The target is L-2-amino-thiazoline-4-carboxylic acid hydrolase from the Asgard group.

Target sequence: MTKPTADEVRKANMETLAAAHAVYVESMREFGGKEGLEKLGEANRIHGKELGEGAIEDGALRKGDLRSIYEFFEAAHPFFGFEIELLDVDEHSLRLKVHSCPWIETFKSKGAQENICQWVCKMDEGIGQAVNPDLEMTIPKCMMRGDDYCIYHWEES

Starting minibinder: MKKMSPEEARRLIEELREAARGNKELEEFVENLELYFEFAFENGEPVPSRYINIPASDAKHLARLSR

Predicted starting complex, target first:
Amino acid sequence: MTKPTADEVRKANMETLAAAHAVYVESMREFGGKEGLEKLGEANRIHGKELGEGAIEDGALRKGDLRSIYEFFEAAHPFFGFEIELLDVDEHSLRLKVHSCPWIETFKSKGAQENICQWVCKMDEGIGQAVNPDLEMTIPKCMMRGDDYCIYHWEES
Amino acid sequence: MKKMSPEEARRLIEELREAARGNKELEEFVENLELYFEFAFENGEPVPSRYINIPASDAKHLARLSR
């Protein structure tokens, strides 16, 4: 039997987390419908804001500085297997391009609907809101919807 | 960046295992994380605390949602 590398185990670890997200989104859809999904998204957003607040305390994010959101994701995402690129940033807006997301195949294998990232990625909206509470996030392009890559767009409302 | 010690990793695994009880996907996450620690520590590889604590916190969040 060939032993896996630490990197391979770490990737498999992130894939099991994606599977858990997918199962919970589908369970909430089944038992709670749209209202249930909205509550799940809100819970994910609050969790993300708490993560972001912790990152500010640790110096990994900077309050009021939208570029620090990109820096936070860029520092962490190679460890998790994501590949991202900064498209643009100013005082009011940030766009990131996600070239590779290790969760996509897992979501598909679990039968997730095309809009799963709308609920799961509320966490990323929350992280942004720790930096600037007026930010809202959309996903104008999404690999689950058939695009070749994802775009995450935080913008002040 | 702070590194996680083997003792801190064992405590985290015990905490996560309890939170994940009865949840197939999260139990698998914990098993894979434990395996990662075994390989990393055996090979003398650093384990960055922040990058472990982020997915661990997410797993705890998911465990609470499933209750």
């Amino acid at each position: 039997m060939t032993k896996p590398t630490a990197d391979e185990v770490r990737k498999a670890n992130m894939e099991t987390l994606a599977a858990a997200h997918a199962v919970y989104v589908e369970s909430m859809r089944e038992f709670g419908g749209k209202e249930g999904l909205e509550k799940l998204g809100e819970a994910n957003r609050i969790h993300g804001k708490e993560l972001g607040e912790g990152a500010i305390e640790d110096g990994a994010l900077r309050k009021g500085d939208l570029r620090s959101i990109y820096e936070f994701f860029e520092a962490a995402h190679p460890f998790f297997g994501f590949e991202i690129e900064l498209l643009d940033v100013d005082e009011h807006s940030l766009r990131l391009k996600v070239h590779s997301c290790p969760w996509i195949e897992t979501f598909k294998s679990k039968g997730a609907q095309e809009n799963i990232c709308q609920w799961v990625c509320k966490m990323d909206e929350g992280i942004g809101q720790a930096v600037n509470p007026d930010l809202e996030m959309t996903i104008p392009k999404c690999m689950m919807r058939g695009d070749d890559y994802c775009i995450y767009h935080w913008e002040e409302s | 960046m702070k590194k996680m010690s083997p003792e801190e990793a064992r405590r985290l695994i015990e905490e996560l295992r309890e939170a994940a009880r009865g949840n197939k996907e999260l139990e698998e996450f914990v098993e894979n994380l434990e395996l990662y620690f075994e390989f990393a520590f055996e090979n003398g590889e650093p384990v960055p605390s922040r990058y472990i604590n982020i997915p661990a916190s997410d797993a705890k969040h998911l465990a609470r949602l499933s209750r």

Every structure and binding outcome here is predicted by computer, not measured in a lab.

Would the Asn32Leu/Ser57Ala candidate bind the target better or worse than the starting design?

Result: Better, by prediction. On the binder's second helix, Asn32 rests against only the target's Asn13, while leucine reaches Ala12 too. Position 57, on the third helix, just grazes the target's His47 and Leu51 as either serine or alanine. Binder Pro55 also picks up target Met14. Extra nonpolar packing is a plausible cause, though neither substitution is tested alone. Both carry forward into the template, the best design so far, on which each candidate is built.

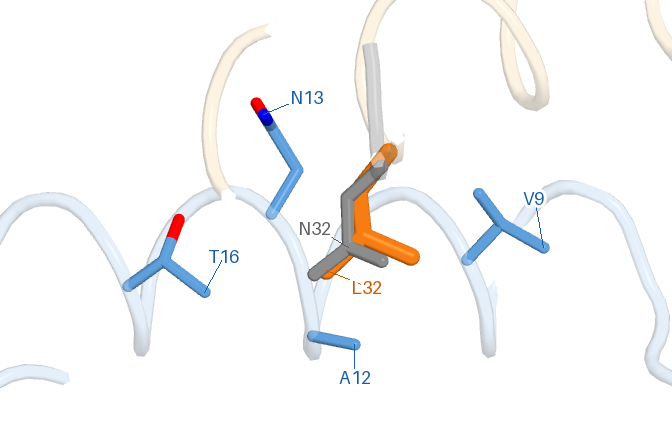
Asn32Leu, with the old side chain in gray, the new one in orange, and the target's Val9, Ala12, Asn13 and Thr16 in blue. The close-ups each come from a single predicted structure, whose polar contacts are dashed; the description keeps to bonds found in a majority of the models.

What's the effect of Phe29Ser on binding?

Result: Negative, and strongly so in the model. Phe29, on the binder's second helix, lies against the target's Asn13 and Leu17 and makes a backbone hydrogen bond to Asn13. With serine, the binder cannot be placed reliably. A small polar group probably cannot cover the surface that the ring buries.

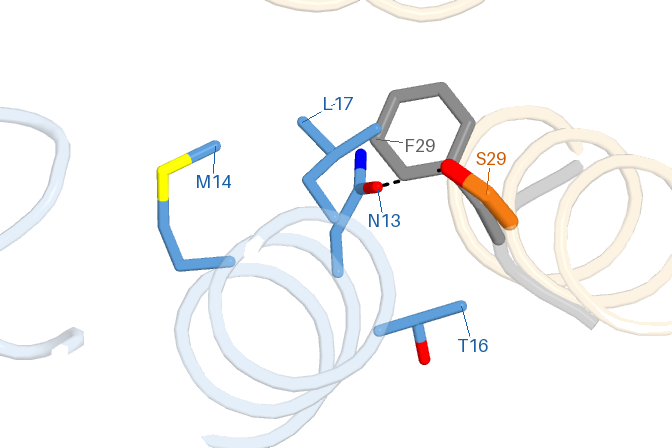
Phe29Ser beside the target's Asn13, Met14, Thr16 and Leu17.

In terms of binding, is Leu62Thr an improvement or a regression over the template?

Result: A large predicted regression. Leu62, on the binder's third helix, sits against the target's Ala20 and His21, and the threonine candidate yields no trustworthy complex. Threonine is shorter, more polar and less comfortable in a helix, any of which could matter here.

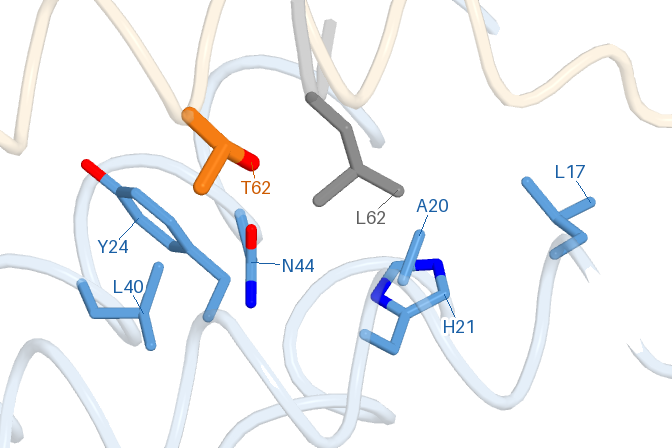
Leu62Thr laid onto the template's pose, near the target's Ala20, His21 and Tyr24.

If Leu33Phe/Ala59Lys went into the binder, would the complex be more or less stable?

Result: Far less stable, as computed. In the template, second-helix Leu33 meets the target's Asn13, and third-helix Ala59 only brushes the target's Leu17. Both replacements are bigger, and one is charged, so crowding is possible. With no dependable arrangement for this candidate, the contacts cannot say which is responsible.

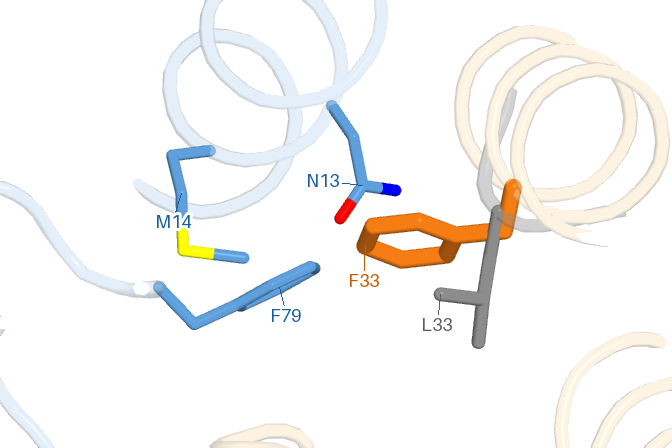
Leu33Phe laid onto the template's pose, near the target's Asn13, Met14 and Phe79.

What does Phe29Asn/Ile54Met do to affinity for the target?

Result: It sharply reduces predicted affinity. Asn29 touches the target's Thr16 and Leu17 but gives up the phenylalanine's hold on Asn13. On the third helix, Ile54 nestles against the target's Phe72 and Phe80, whereas methionine only skims Leu51 and Phe80. The binder shifts, and its Glu25, Leu26 and Glu28 come away from the target's Ala19, Ala20 and Thr16, respectively. Losing the ring at 29 is a reasonable suspect given the serine result, but methionine may contribute.

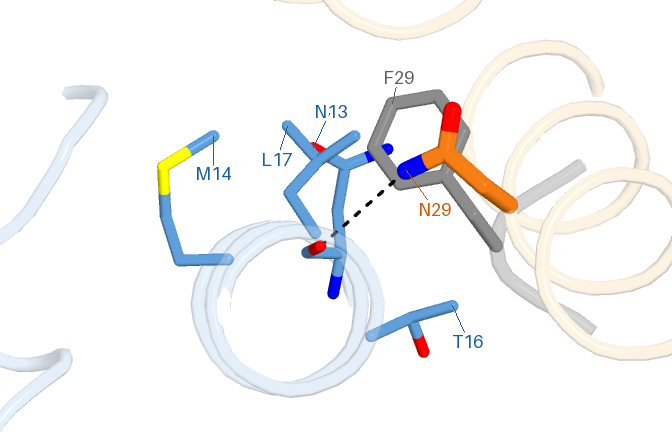
Phe29Asn beside the target's Asn13, Met14, Thr16 and Leu17.

Is Glu25Lys an upgrade?

Result: No, a major downgrade in the prediction. Glu25, early in the binder's second helix, lies across the target's Ala19, Ala20 and Val23, and lysine leaves the binding mode uncertain. In the starting design this glutamate also forms a salt bridge with target Lys110, so reversing its charge may introduce repulsion.

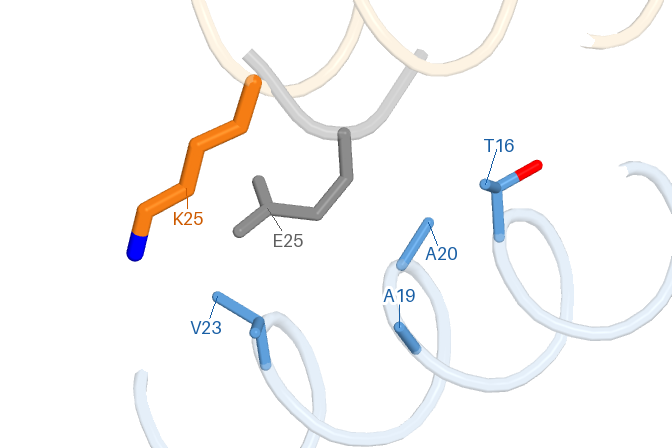
Glu25Lys laid onto the template's pose, near the target's Ala19, Ala20 and Val23.

Would the Tyr36Val/Arg64Gln candidate bind better or worse than the template?

Result: Much worse, the model suggests. Tyr36, on the second helix, leans on the target's Ala6 and Arg10, while third-helix Arg64 has no consistent target partner. The candidate finds no convincing fit. Valine may be too short to stand in for the ring, though removing the arginine's charge could also matter.

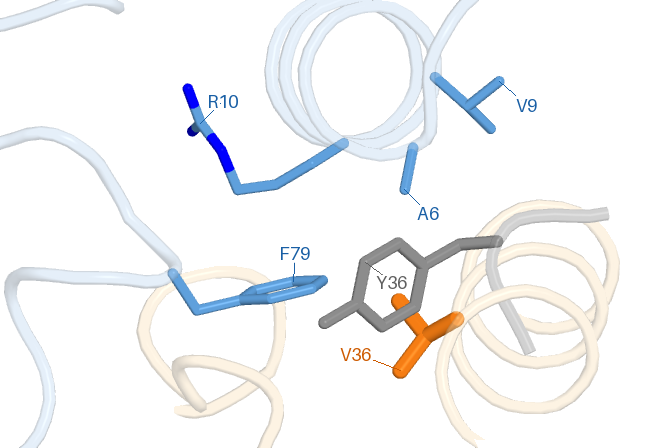
Tyr36Val laid onto the template's pose, near the target's Ala6, Val9, Arg10 and Phe79.

How does Pro55Ile affect binding?

Result: Positively, as modelled. Pro55, in the binder's third helix, contacts the target's Met14, Phe79 and Phe80. Isoleucine keeps Phe80 and trades the other two for Leu17. Nearby, binder Arg50 gains a salt bridge to target Asp58 and a hydrogen bond to its backbone, and binder Tyr51 reaches target Phe80. Proline lacks the backbone NH that helices use for hydrogen bonding, so isoleucine may help this helix settle while keeping the site nonpolar. Ile55 joins the template.

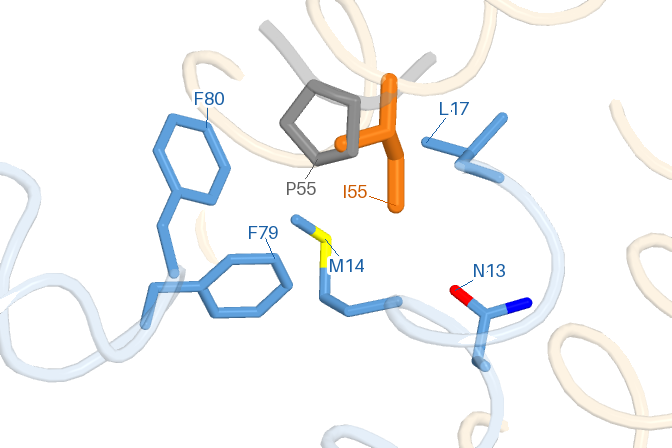
Pro55Ile among the target's Met14, Leu17, Phe79 and Phe80.

For binding, is Phe29Leu/Tyr51Val an improvement or a regression?

Result: A steep computed regression. Leu29 preserves the phenylalanine's contacts and adds target Thr16. On the third helix, Val51 still meets the target's Phe79 and Phe80, but loses the tyrosine's contact with Ala76 and its hydrogen bond to the Ala75 backbone. Binder Ile55 gains target Met14 and Phe79, while binder Glu25 loses target Ala19, Val23 and a salt bridge to Lys110. The missing tyrosine may well be costly, but the two substitutions cannot be separated.

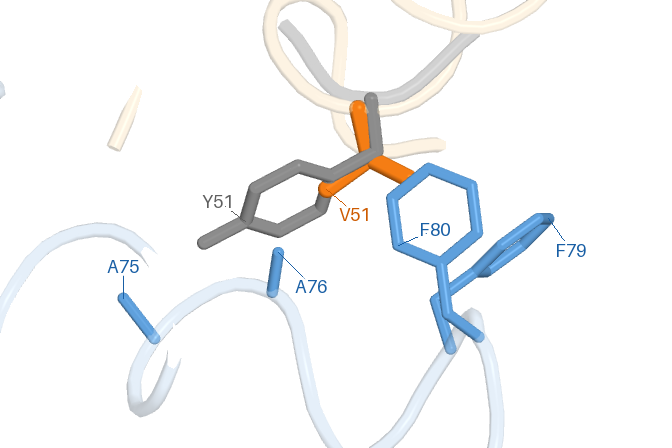
Tyr51Val beside the target's Ala75, Ala76, Phe79 and Phe80.

With Arg10Lys/Ser66Thr in the binder, would the complex be more or less stable?

Result: About equally stable, by prediction. Position 10, on the binder's first helix, stays positively charged and makes no lasting target contact either way. Near the end of the third helix, Ser66 touches and hydrogen-bonds to the target's Tyr24, and threonine keeps the contact without the bond. The template is unchanged.

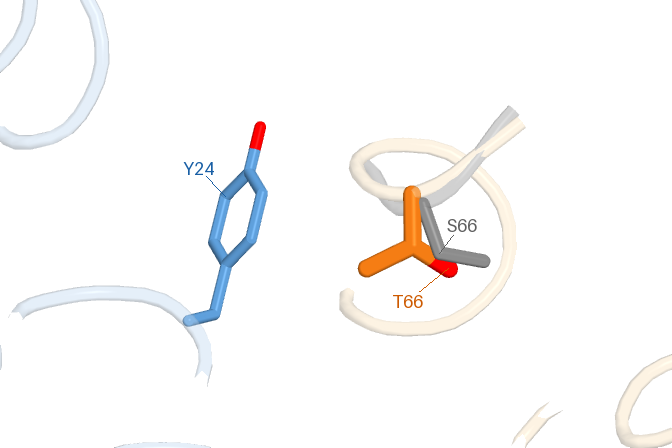
Ser66Thr next to the target's Tyr24.

What does Ser66Thr alone do to affinity?

Result: It leaves predicted affinity about where it was. Threonine again rests on the target's Tyr24 without serine's hydrogen bond, which suggests that the bond adds little. The template keeps Ser66.

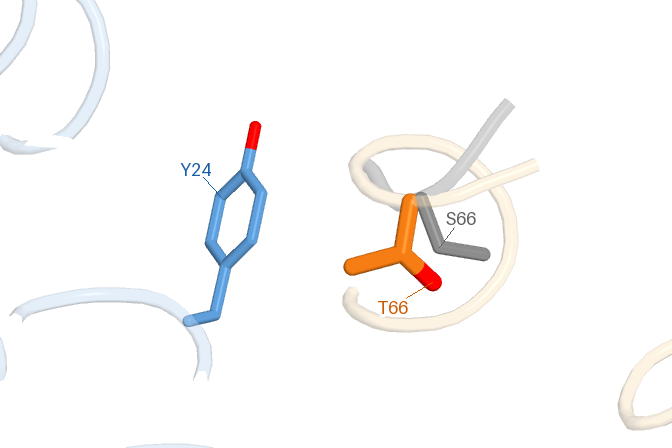
The single substitution Ser66Thr with the target's Tyr24.

Is Phe39Leu/Leu62Met an upgrade?

Result: Yes, a predicted upgrade. On the second helix, Leu39 covers the same target residues as phenylalanine: Lys3, Pro4, Ala6 and Val9. Met62 keeps leucine's contacts with the target's His21 and Tyr24, though a backbone hydrogen bond to Tyr24 disappears. Binder Leu32 also gains target Val9. Such similar contacts do not clearly explain the gain or assign it to either substitution. Both enter the template.

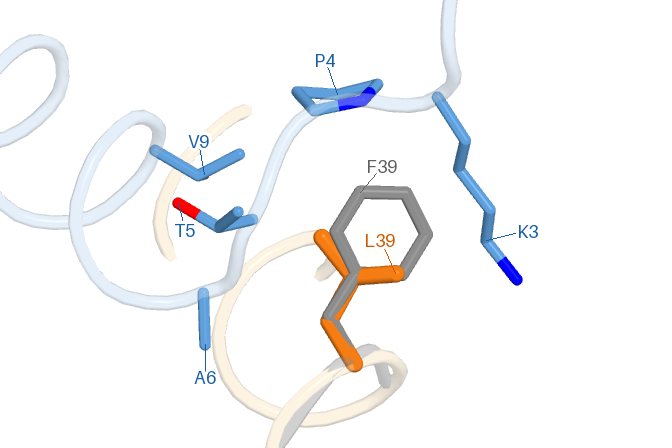
Phe39Leu beside the target's Lys3, Pro4, Ala6 and Val9.

Would the Leu32Asn/Met62Leu candidate bind better or worse than the template?

Result: Worse, as computed. Both positions return to their starting residues. Asn32 holds the target's Asn13 but lets go of Val9 and Ala12, and Leu62 holds His21 but lets go of Tyr24. Binder Ser66 gains contact with that tyrosine, while target Asn13 loses its backbone hydrogen bond with binder Phe29 and its contact with binder Leu33. Thinner nonpolar packing at either substituted site could explain the decline.

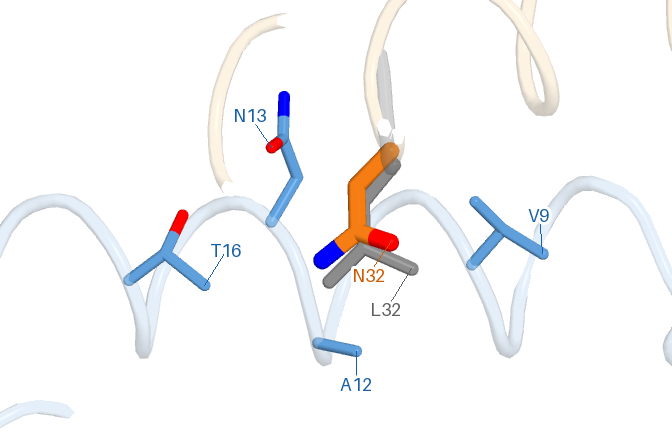
Leu32Asn beside the target's Val9, Ala12, Asn13 and Thr16.

What's the effect of Glu25Ser on binding?

Result: Negative, according to the model. Glutamate spans the target's Ala19, Ala20 and Val23, while serine reaches only Ala20. Since the long but positive lysine also fares poorly, this position probably benefits from both reach and negative charge.

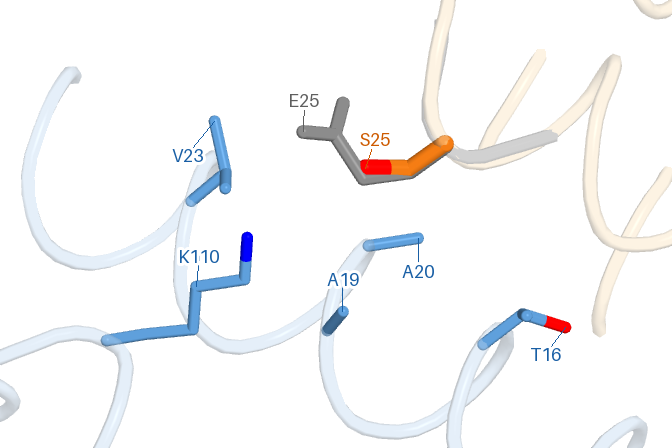
Glu25Ser near the target's Ala19, Ala20, Val23 and Lys110.

Is Ile54Val an improvement or a regression in binding?

Result: Neither; it is predicted to perform on par. Isoleucine fits against the target's Leu51, Phe72 and Phe80, whereas valine, one carbon smaller, makes only glancing contact with Leu51. The lost packing apparently matters less than the structure would suggest. The template keeps Ile54.

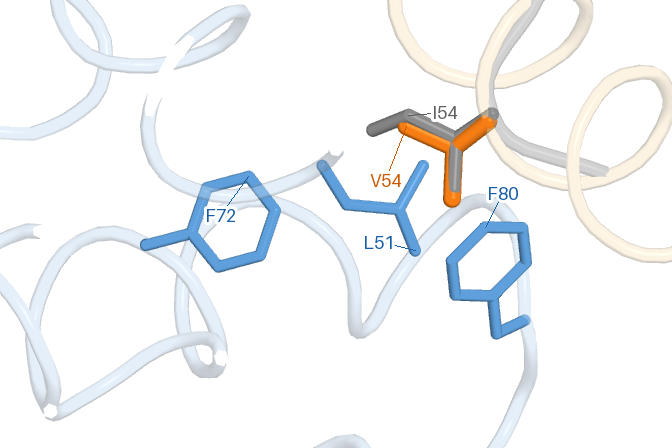
Ile54Val near the target's Leu51, Phe72 and Phe80.

If Tyr36Phe went into the binder, would the complex be more or less stable?

Result: About equally stable in the model. Phenylalanine retains the target's Ala6, Arg10 and Phe79 and drops only Val9. The ring seems to do the useful work, with little help from the hydroxyl. Tyr36 stays.

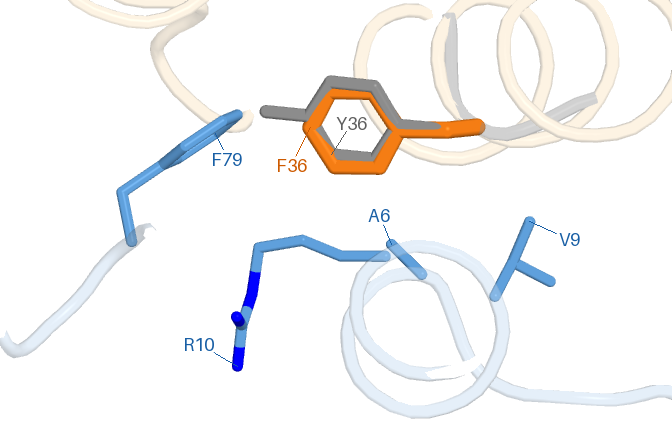
Tyr36Phe beside the target's Ala6, Val9, Arg10 and Phe79.

The best design overall is Asn32Leu/Phe39Leu/Pro55Ile/Ser57Ala/Leu62Met. It is predicted to bind far better than the starting design, and its interface is modelled with confidence.

Final sequence: MKKMSPEEARRLIEELREAARGNKELEEFVELLELYFELAFENGEPVPSRYINIIAADAKHMARLSR

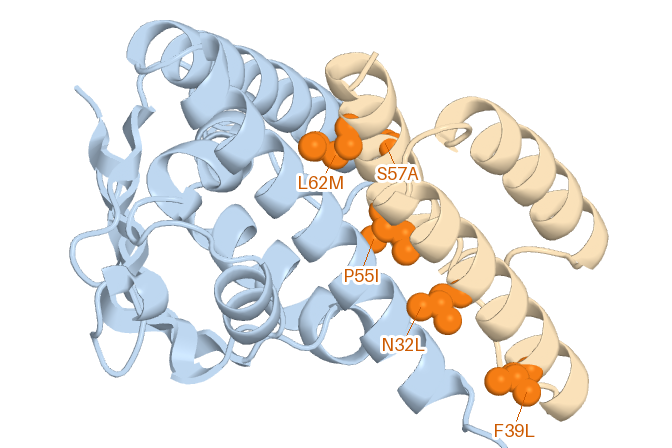
The whole final complex, with the target in pale blue, the binder in pale orange and the side chains that differ from the start as orange spheres.

For this target, the predictions favor a largely nonpolar face built from two binder helices. On the second helix, that means phenylalanine at 29 against the target's Asn13 and Leu17, either tyrosine or phenylalanine at 36, and a long acidic side chain at 25. Leucines at 32 and 39 suit the patch around target Val9, though each arrives with another substitution.

On the third helix, the predictions favor isoleucine over proline at 55, accept isoleucine or valine at 54, and lean toward a long nonpolar residue such as methionine at 62. Polar contacts complete the modelled interface: binder Tyr51 bonds to the backbone of target Ala75, and binder Arg50 pairs with target Asp58. The binder's own Asp58 bonds to target His21 and His47, and its His61 to target Asn44, although none of these polar positions is tested alone.

The predictions argue against serine at binder position 25 or 29, lysine at 25 and threonine at 62. Paired substitutions also suggest caution about replacing the rings at 29, 36 and 51 with smaller groups, or adding bulk at 33 and 59.